Scientist: The target is coenzyme PQQ synthesis protein D (PqqD) from Bacillota.

Target sequence: MKISKQYVIREILGEHIIVPTGQEVIRFQGIIAVNETGAFLVRYLQEHDADEEELTQALCRDFEIDSGTARKDIEDFIESVHRQGVLLVEEKKK

Starting minibinder: MESFEEFLKIAEKKGPIEAGKVVLKNKFLQERVKAYLKEAKKGKNFYVYIPFYPEGKEEESLKAVIKKVGDKELGVIVYALFSLIYAEQQ

Folding the sequences together gives this model.
Amino acid sequence: MKISKQYVIREILGEHIIVPTGQEVIRFQGIIAVNETGAFLVRYLQEHDADEEELTQALCRDFEIDSGTARKDIEDFIESVHRQGVLLVEEKKK
Amino acid sequence: MESFEEFLKIAEKKGPIEAGKVVLKNKFLQERVKAYLKEAKKGKNFYVYIPFYPEGKEEESLKAVIKKVGDKELGVIVYALFSLIYAEQQ
Repeated sequence: MKISKQYVIREILGEHIIVPTGQEVIRFQGIIAVNETGAFLVRYLQEHDADEEELTQALCRDFEIDSGTARKDIEDFIESVHRQGVLLVEEKKK
Repeated sequence: MESFEEFLKIAEKKGPIEAGKVVLKNKFLQERVKAYLKEAKKGKNFYVYIPFYPEGKEEESLKAVIKKVGDKELGVIVYALFSLIYAEQQ
């Protein structure tokens, strides 16, 4: 799982706003506001091809939270990405 | 009210990007947007998706934003702010 670097994260009015640029503008027609966990996960996936386990570990490392909470947050994140057709995940062949 | 009327006049005269700049300077308008984004992210998801159509679909994009936000005034404010942010990143 990886997210294109053509998504830019802006901090506007105390919120994290994800904006598509370049070719992702055609692929994704929307703007996303995320919480701090969401912003971290997006940035992480822009630099790493990672699975749920790696994301859980990264989140625990950076956000003094237990693995149970981190795992739930990761499951919710991935579900939202896949179910809502969120483009952030690159459409590379599996 | 007066803040929204002033904002709307600028949006009509100069377009959504200039109106977005008004939002960044007006604390009352900012608080409305912040309250929406905070509430929309609570309880269900780590994020909120707002449809936004770039160049050539501005009228459709505004309608989609208003529908998503559920309030015409707030929808126009959000649309203007997002138009500015989007333009700045291109």

Colleague: All structures and effects on binding here are computed from predicted complexes and their interface scores, not measured.

Scientist: What do F52->Y and Y53->I do in the binder's loop after its first strand?

Colleague: Predicted binding is essentially unchanged. Y52 keeps a backbone hydrogen bond to target Q29 but loses the one to G30 and its contact with I31. I53 only grazes Q29. The starting sequence remains the working design.

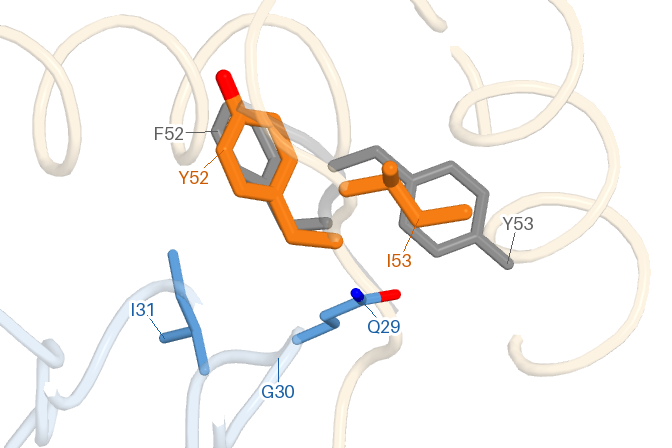
F52->Y and Y53->I near target Q29, G30 and I31, with old side chains gray, new ones orange and target residues blue. Throughout, dashed lines are the polar contacts of just the one model drawn; the text follows the consensus of the predictions, so the two can differ.

Scientist: What about K34->M in the third helix, N45->Y in the following loop and V48->M in the strand?

Colleague: They score about level and are dropped. Y45 gains contacts with target N35, T37, D73, D76 and F77, but binder F46 loses its backbone bond to N35. M34 still touches target L13, and M48 retains the backbone bond to A33.

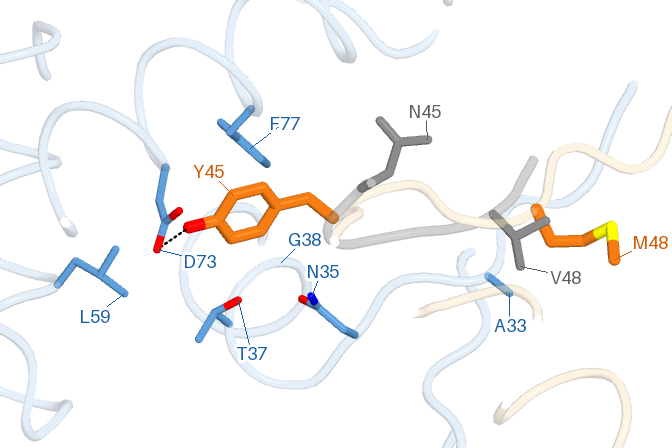
N45->Y and V48->M near target A33, N35, D73 and F77, with the old binder laid onto the new pose.

Scientist: And L37->M in the third helix?

Colleague: No real change in binding is expected, so leucine stays. Both greasy side chains rest against target E15.

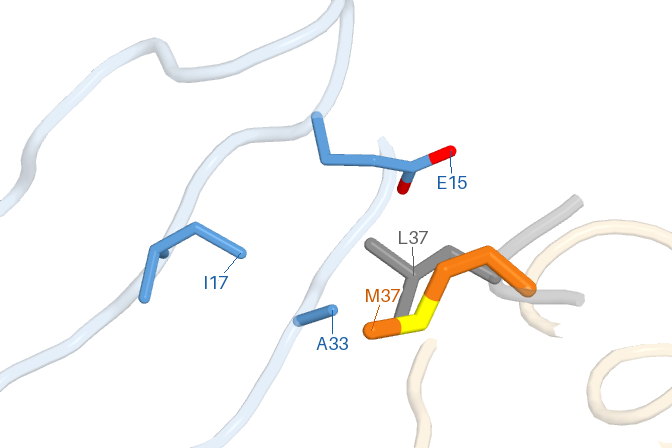
L37->M beside target E15, I17 and A33.

Scientist: How does F52->Y fare alone?

Colleague: It ties with the working design and is left out. Tyrosine preserves the backbone bonds to target Q29 and G30 and the packing on I31, so its hydroxyl seems to add little.

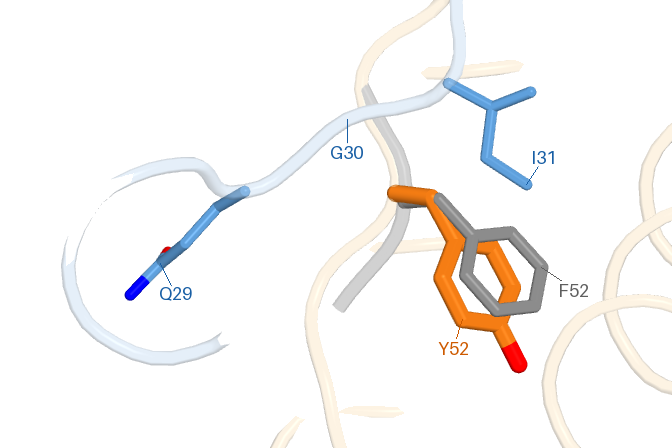
F52->Y beside target Q29, G30 and I31.

Scientist: Suppose F52->D comes with Q89->H in the C-terminal helix?

Colleague: That pair is predicted to impair binding and is rejected. H89 adds a hydrogen bond to target R10, but D52 gives up the backbone bonds and packing, and the binder's backbone bonds to target A33 and N35 disappear too. A small charged residue probably cannot replace the ring against hydrophobic I31, though neither mutation is isolated.

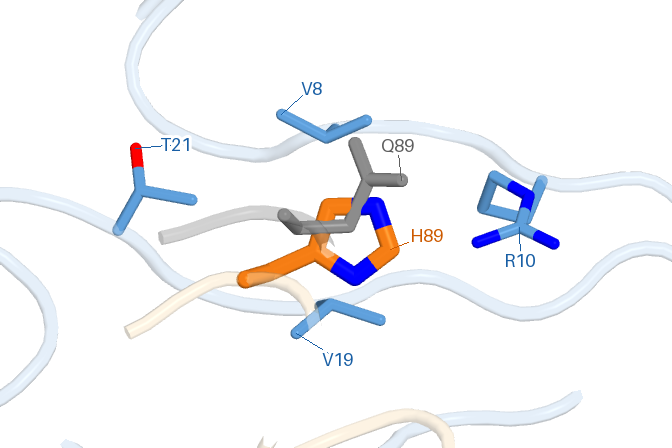
Q89->H among target V8, R10, V19 and T21.

Scientist: What happens with K41->I and G43->E in the third helix, plus Y47->M in the strand?

Colleague: The result is expected to be a stronger binder and becomes the working design. I41 trades a salt bridge with target E15 for packing on E15, A33, V34 and N35. M47 gives up tyrosine's hydrogen bonds to target S80 and Q84, stays on I32 and V34, and reaches F77. E43 makes no lasting contact. Nonpolar packing may suit this patch better than polar bonds, but the three share the credit.

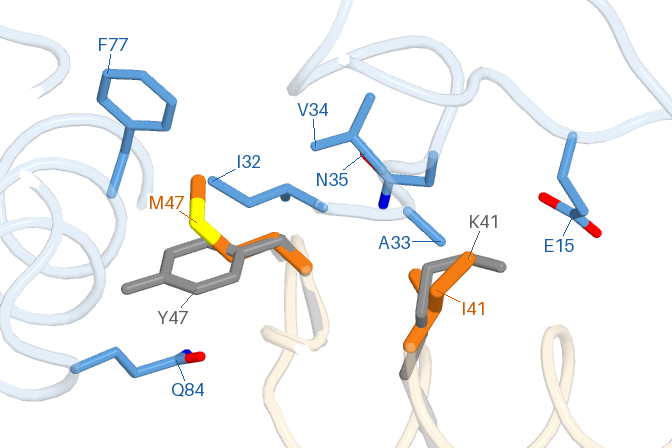
Y47->M and K41->I near target E15, I32, V34 and F77.

Scientist: What does the strand mutation Y49->F do?

Colleague: It leaves predicted binding about the same, and Y49 stays. The ring still lies on target F28 and G30, so the lost hydrogen bond to the Q29 backbone appears dispensable.

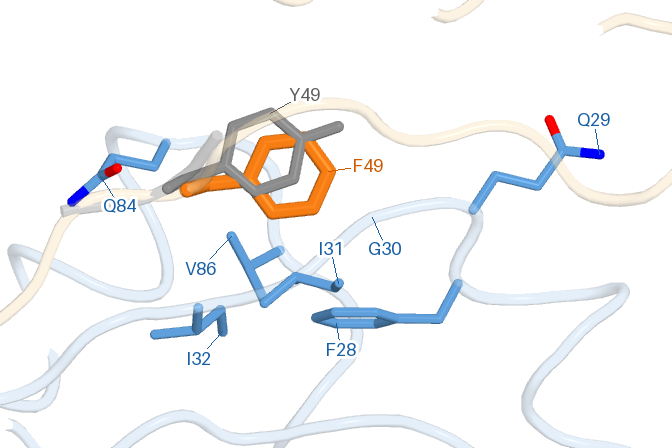
Y49->F near target F28, Q29 and G30.

Scientist: And F46->L, just before the strand?

Colleague: The score hardly moves, and F46 is retained. Leucine loses target D76 but keeps the N35 backbone bond and packing on T37, D73 and F77, suggesting that a ring is optional here.

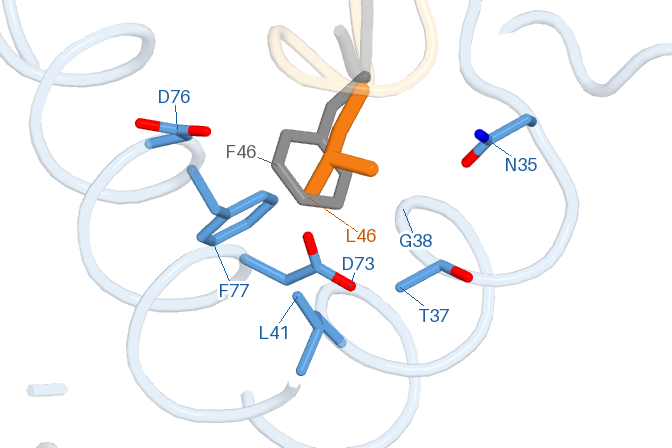
F46->L near target N35, T37, D73, D76 and F77.

Scientist: How do Y86->S and Q89->V affect the C-terminal helix?

Colleague: Together they are predicted to improve binding, and both join the working design. S86 only brushes target V19, abandoning tyrosine's contacts with P20, V25 and I31. V89 adds target V8 and T21 to the existing R10 and V19, while binder Y49 gains a hydrogen bond to the target's F28 backbone. Valine may fit this partly hydrophobic surface better, or removing the ring may let the binder settle.

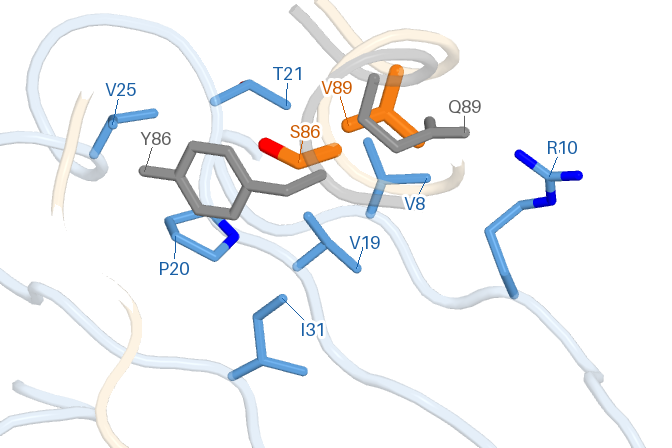
Q89->V and Y86->S near target V8, R10, V19, T21 and I31.

Scientist: What about N45->K in the loop before the strand?

Colleague: This design is superior by the score, so K45 is carried forward. Asparagine scarcely reaches target N35, whereas K45 bonds to it through the backbone and forms a salt bridge with D76. A long, positive side chain plausibly complements this acidic helix face.

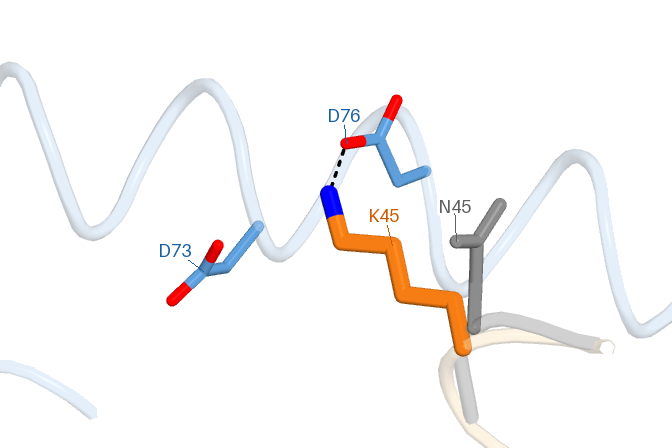
N45->K beside target D73 and D76.

Scientist: What if K45->N, M47->Y and S86->Y restore those starting residues?

Colleague: A far weaker binder is expected, and the reversions are discarded. The salt bridge to target D76 vanishes, and Y47 lacks methionine's contacts with V34, F77, V81 and Q84. Y86 regains target P20 and I31, evidently without compensating. Only position 45 has a single-mutation comparison, so the rest cannot be apportioned.

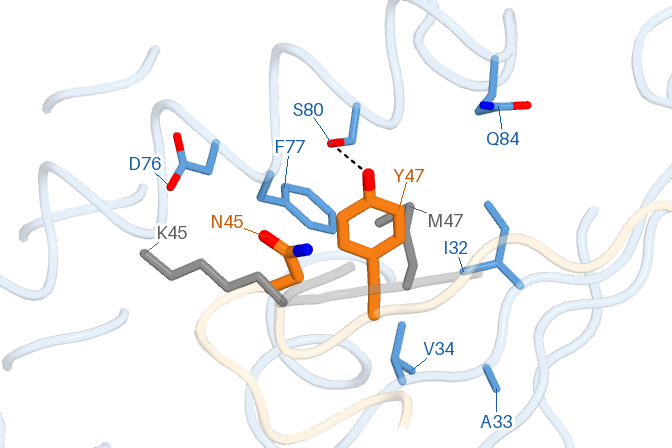
M47->Y and K45->N near target I32, V34, D76 and F77.

Scientist: How does the loop mutation Y53->F do?

Colleague: It makes no appreciable difference to predicted binding, so Y53 remains. Either ring leans on target Q29.

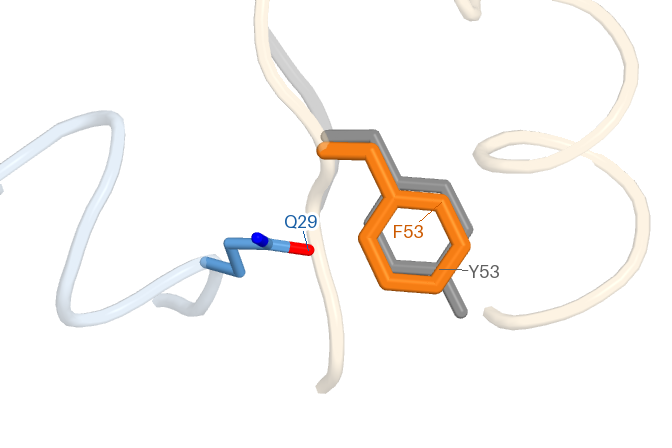
Y53->F beside target Q29.

Scientist: And L24->R in the second helix?

Colleague: That trial is a draw by the score and is set aside. Leucine has no regular target contact, while arginine approaches the similarly charged target R10. Gains elsewhere, such as binder L81 on target I12, may offset any repulsion.

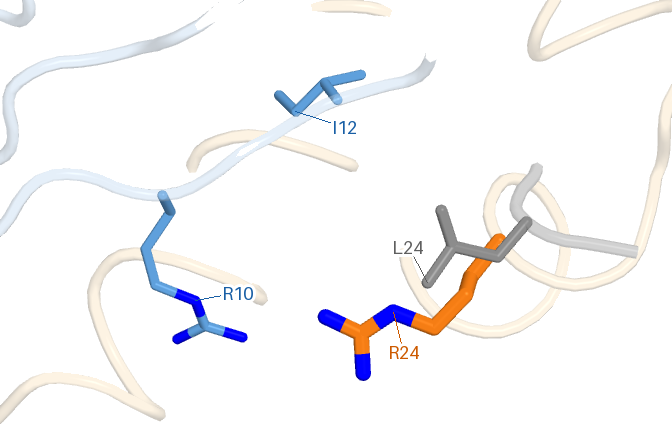
L24->R near target R10 and I12.

Scientist: What comes of K57->R in the loop after the strand?

Colleague: Binding is expected to stay much the same, and K57 is kept. Arginine forms a new hydrogen bond to target Q29, which may be worth little because water competes for such partners.

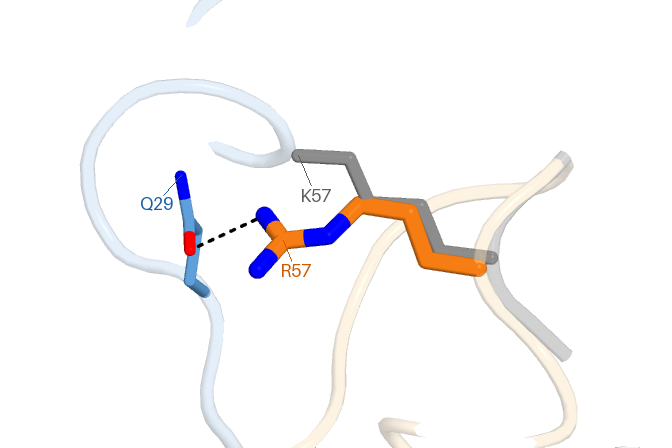
K57->R beside target Q29.

Scientist: What about I50->L in the strand with P54->K in that loop?

Colleague: The pair is inferior by the score and is not adopted. L50 keeps the backbone bond to target I31, but K54 loses proline's packing on Q29, and binder Y49 loses its bond to F28. Proline's rigidity or isoleucine's preference for strands may help shape this segment.

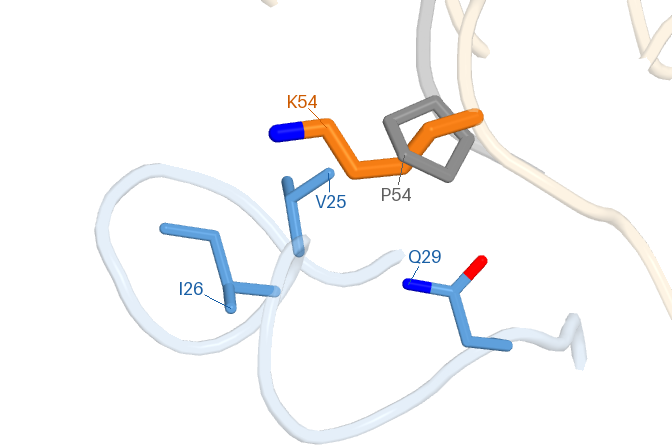
P54->K near target V25, I26 and Q29.

Scientist: How about L37->A and I41->R in the third helix?

Colleague: They are predicted to impair binding, so the working design stands. A37 touches target E15, and R41 forms a salt bridge with it but loses isoleucine's packing on A33, V34 and N35. This again suggests that packing matters more than charge at 41, although the smaller residue at 37 could contribute.

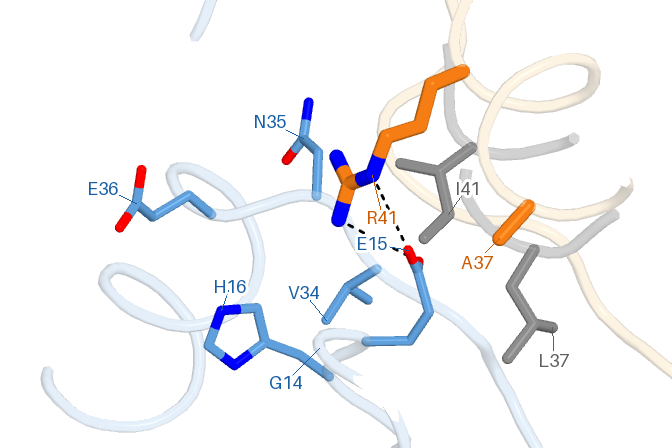
I41->R and L37->A near target E15, V34 and N35, with the old binder laid onto the new pose.

Scientist: And K34->I in the third helix, V48->F in the strand and I85->T in the C-terminal helix?

Colleague: This combination is expected to be a weaker binder and is dropped. I34 sits closer to target L13, but F48 loses valine's packing on A33 while keeping the backbone bond. T85 puts a polar group by hydrophobic target I12 and I17. Either of the latter two changes could be costly, and the contacts do not settle which.

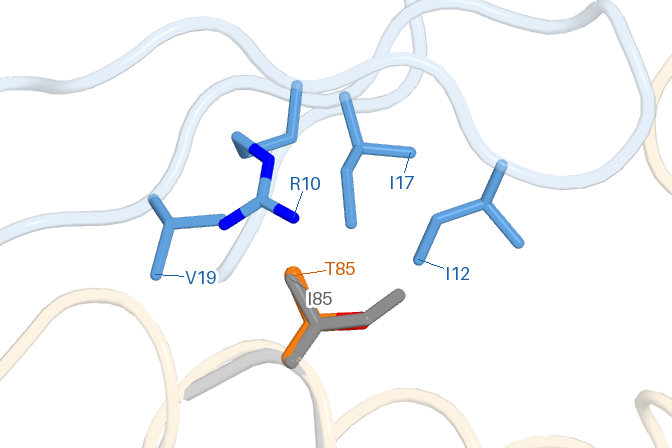
I85->T among target R10, I12, I17 and V19.

Scientist: What does K45->R do?

Colleague: It scores about the same, so lysine stays. Arginine forms salt bridges with target D73 as well as D76, suggesting that positive charge is useful here but an extra partner adds little.

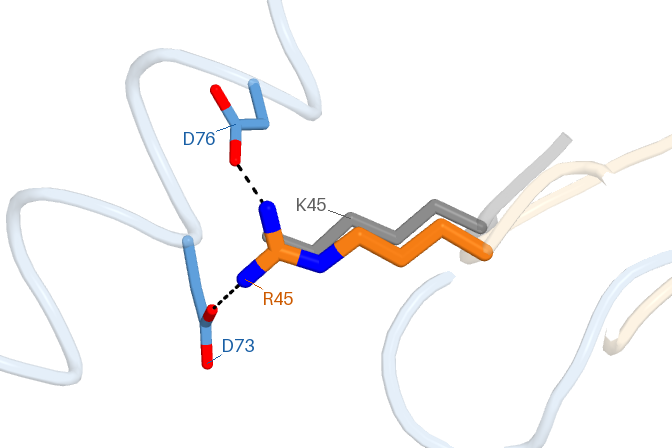
K45->R beside target D73 and D76.

Scientist: Which design is best overall?

Colleague: The working design, carrying K41->I, G43->E, N45->K, Y47->M, Y86->S and Q89->V. It is far superior to the start by the score, with a confidently predicted interface.

Final sequence: MESFEEFLKIAEKKGPIEAGKVVLKNKFLQERVKAYLKEAIKEKKFMVYIPFYPEGKEEESLKAVIKKVGDKELGVIVYALFSLISAEVQ

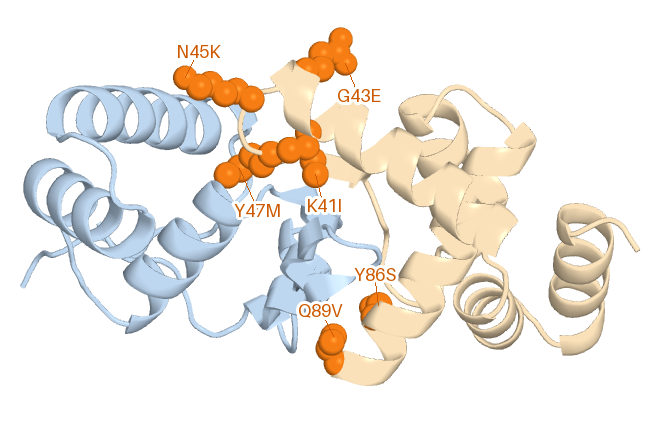
The whole final complex, with the target pale blue, the binder pale orange and side chains that differ from the start as orange spheres.

Scientist: So what does this target want from a binder?

Colleague: The predictions favor a strand and flanking loops, binder positions 46 to 52, whose backbone pairs with target Q29 to N35. Around it they favor a positive residue at 45 facing target D76, phenylalanine or leucine at 46, and aromatic rings at 49 and 52. With support only from combined mutations, they also favor isoleucine at 41 against target A33 and V34, methionine at 47 toward F77, and serine at 86 with valine at 89 near V8 and V19. Binder F82 and I85 supply hydrophobic cover for target I31, I17 and I12.

The changes to avoid, each seen only in company, are aspartate at 52, arginine at 41 with alanine at 37, leucine at 50 with lysine at 54, and the group of I34, F48 and T85. Above all, the predictions disfavor restoring N45, Y47 and Y86 together.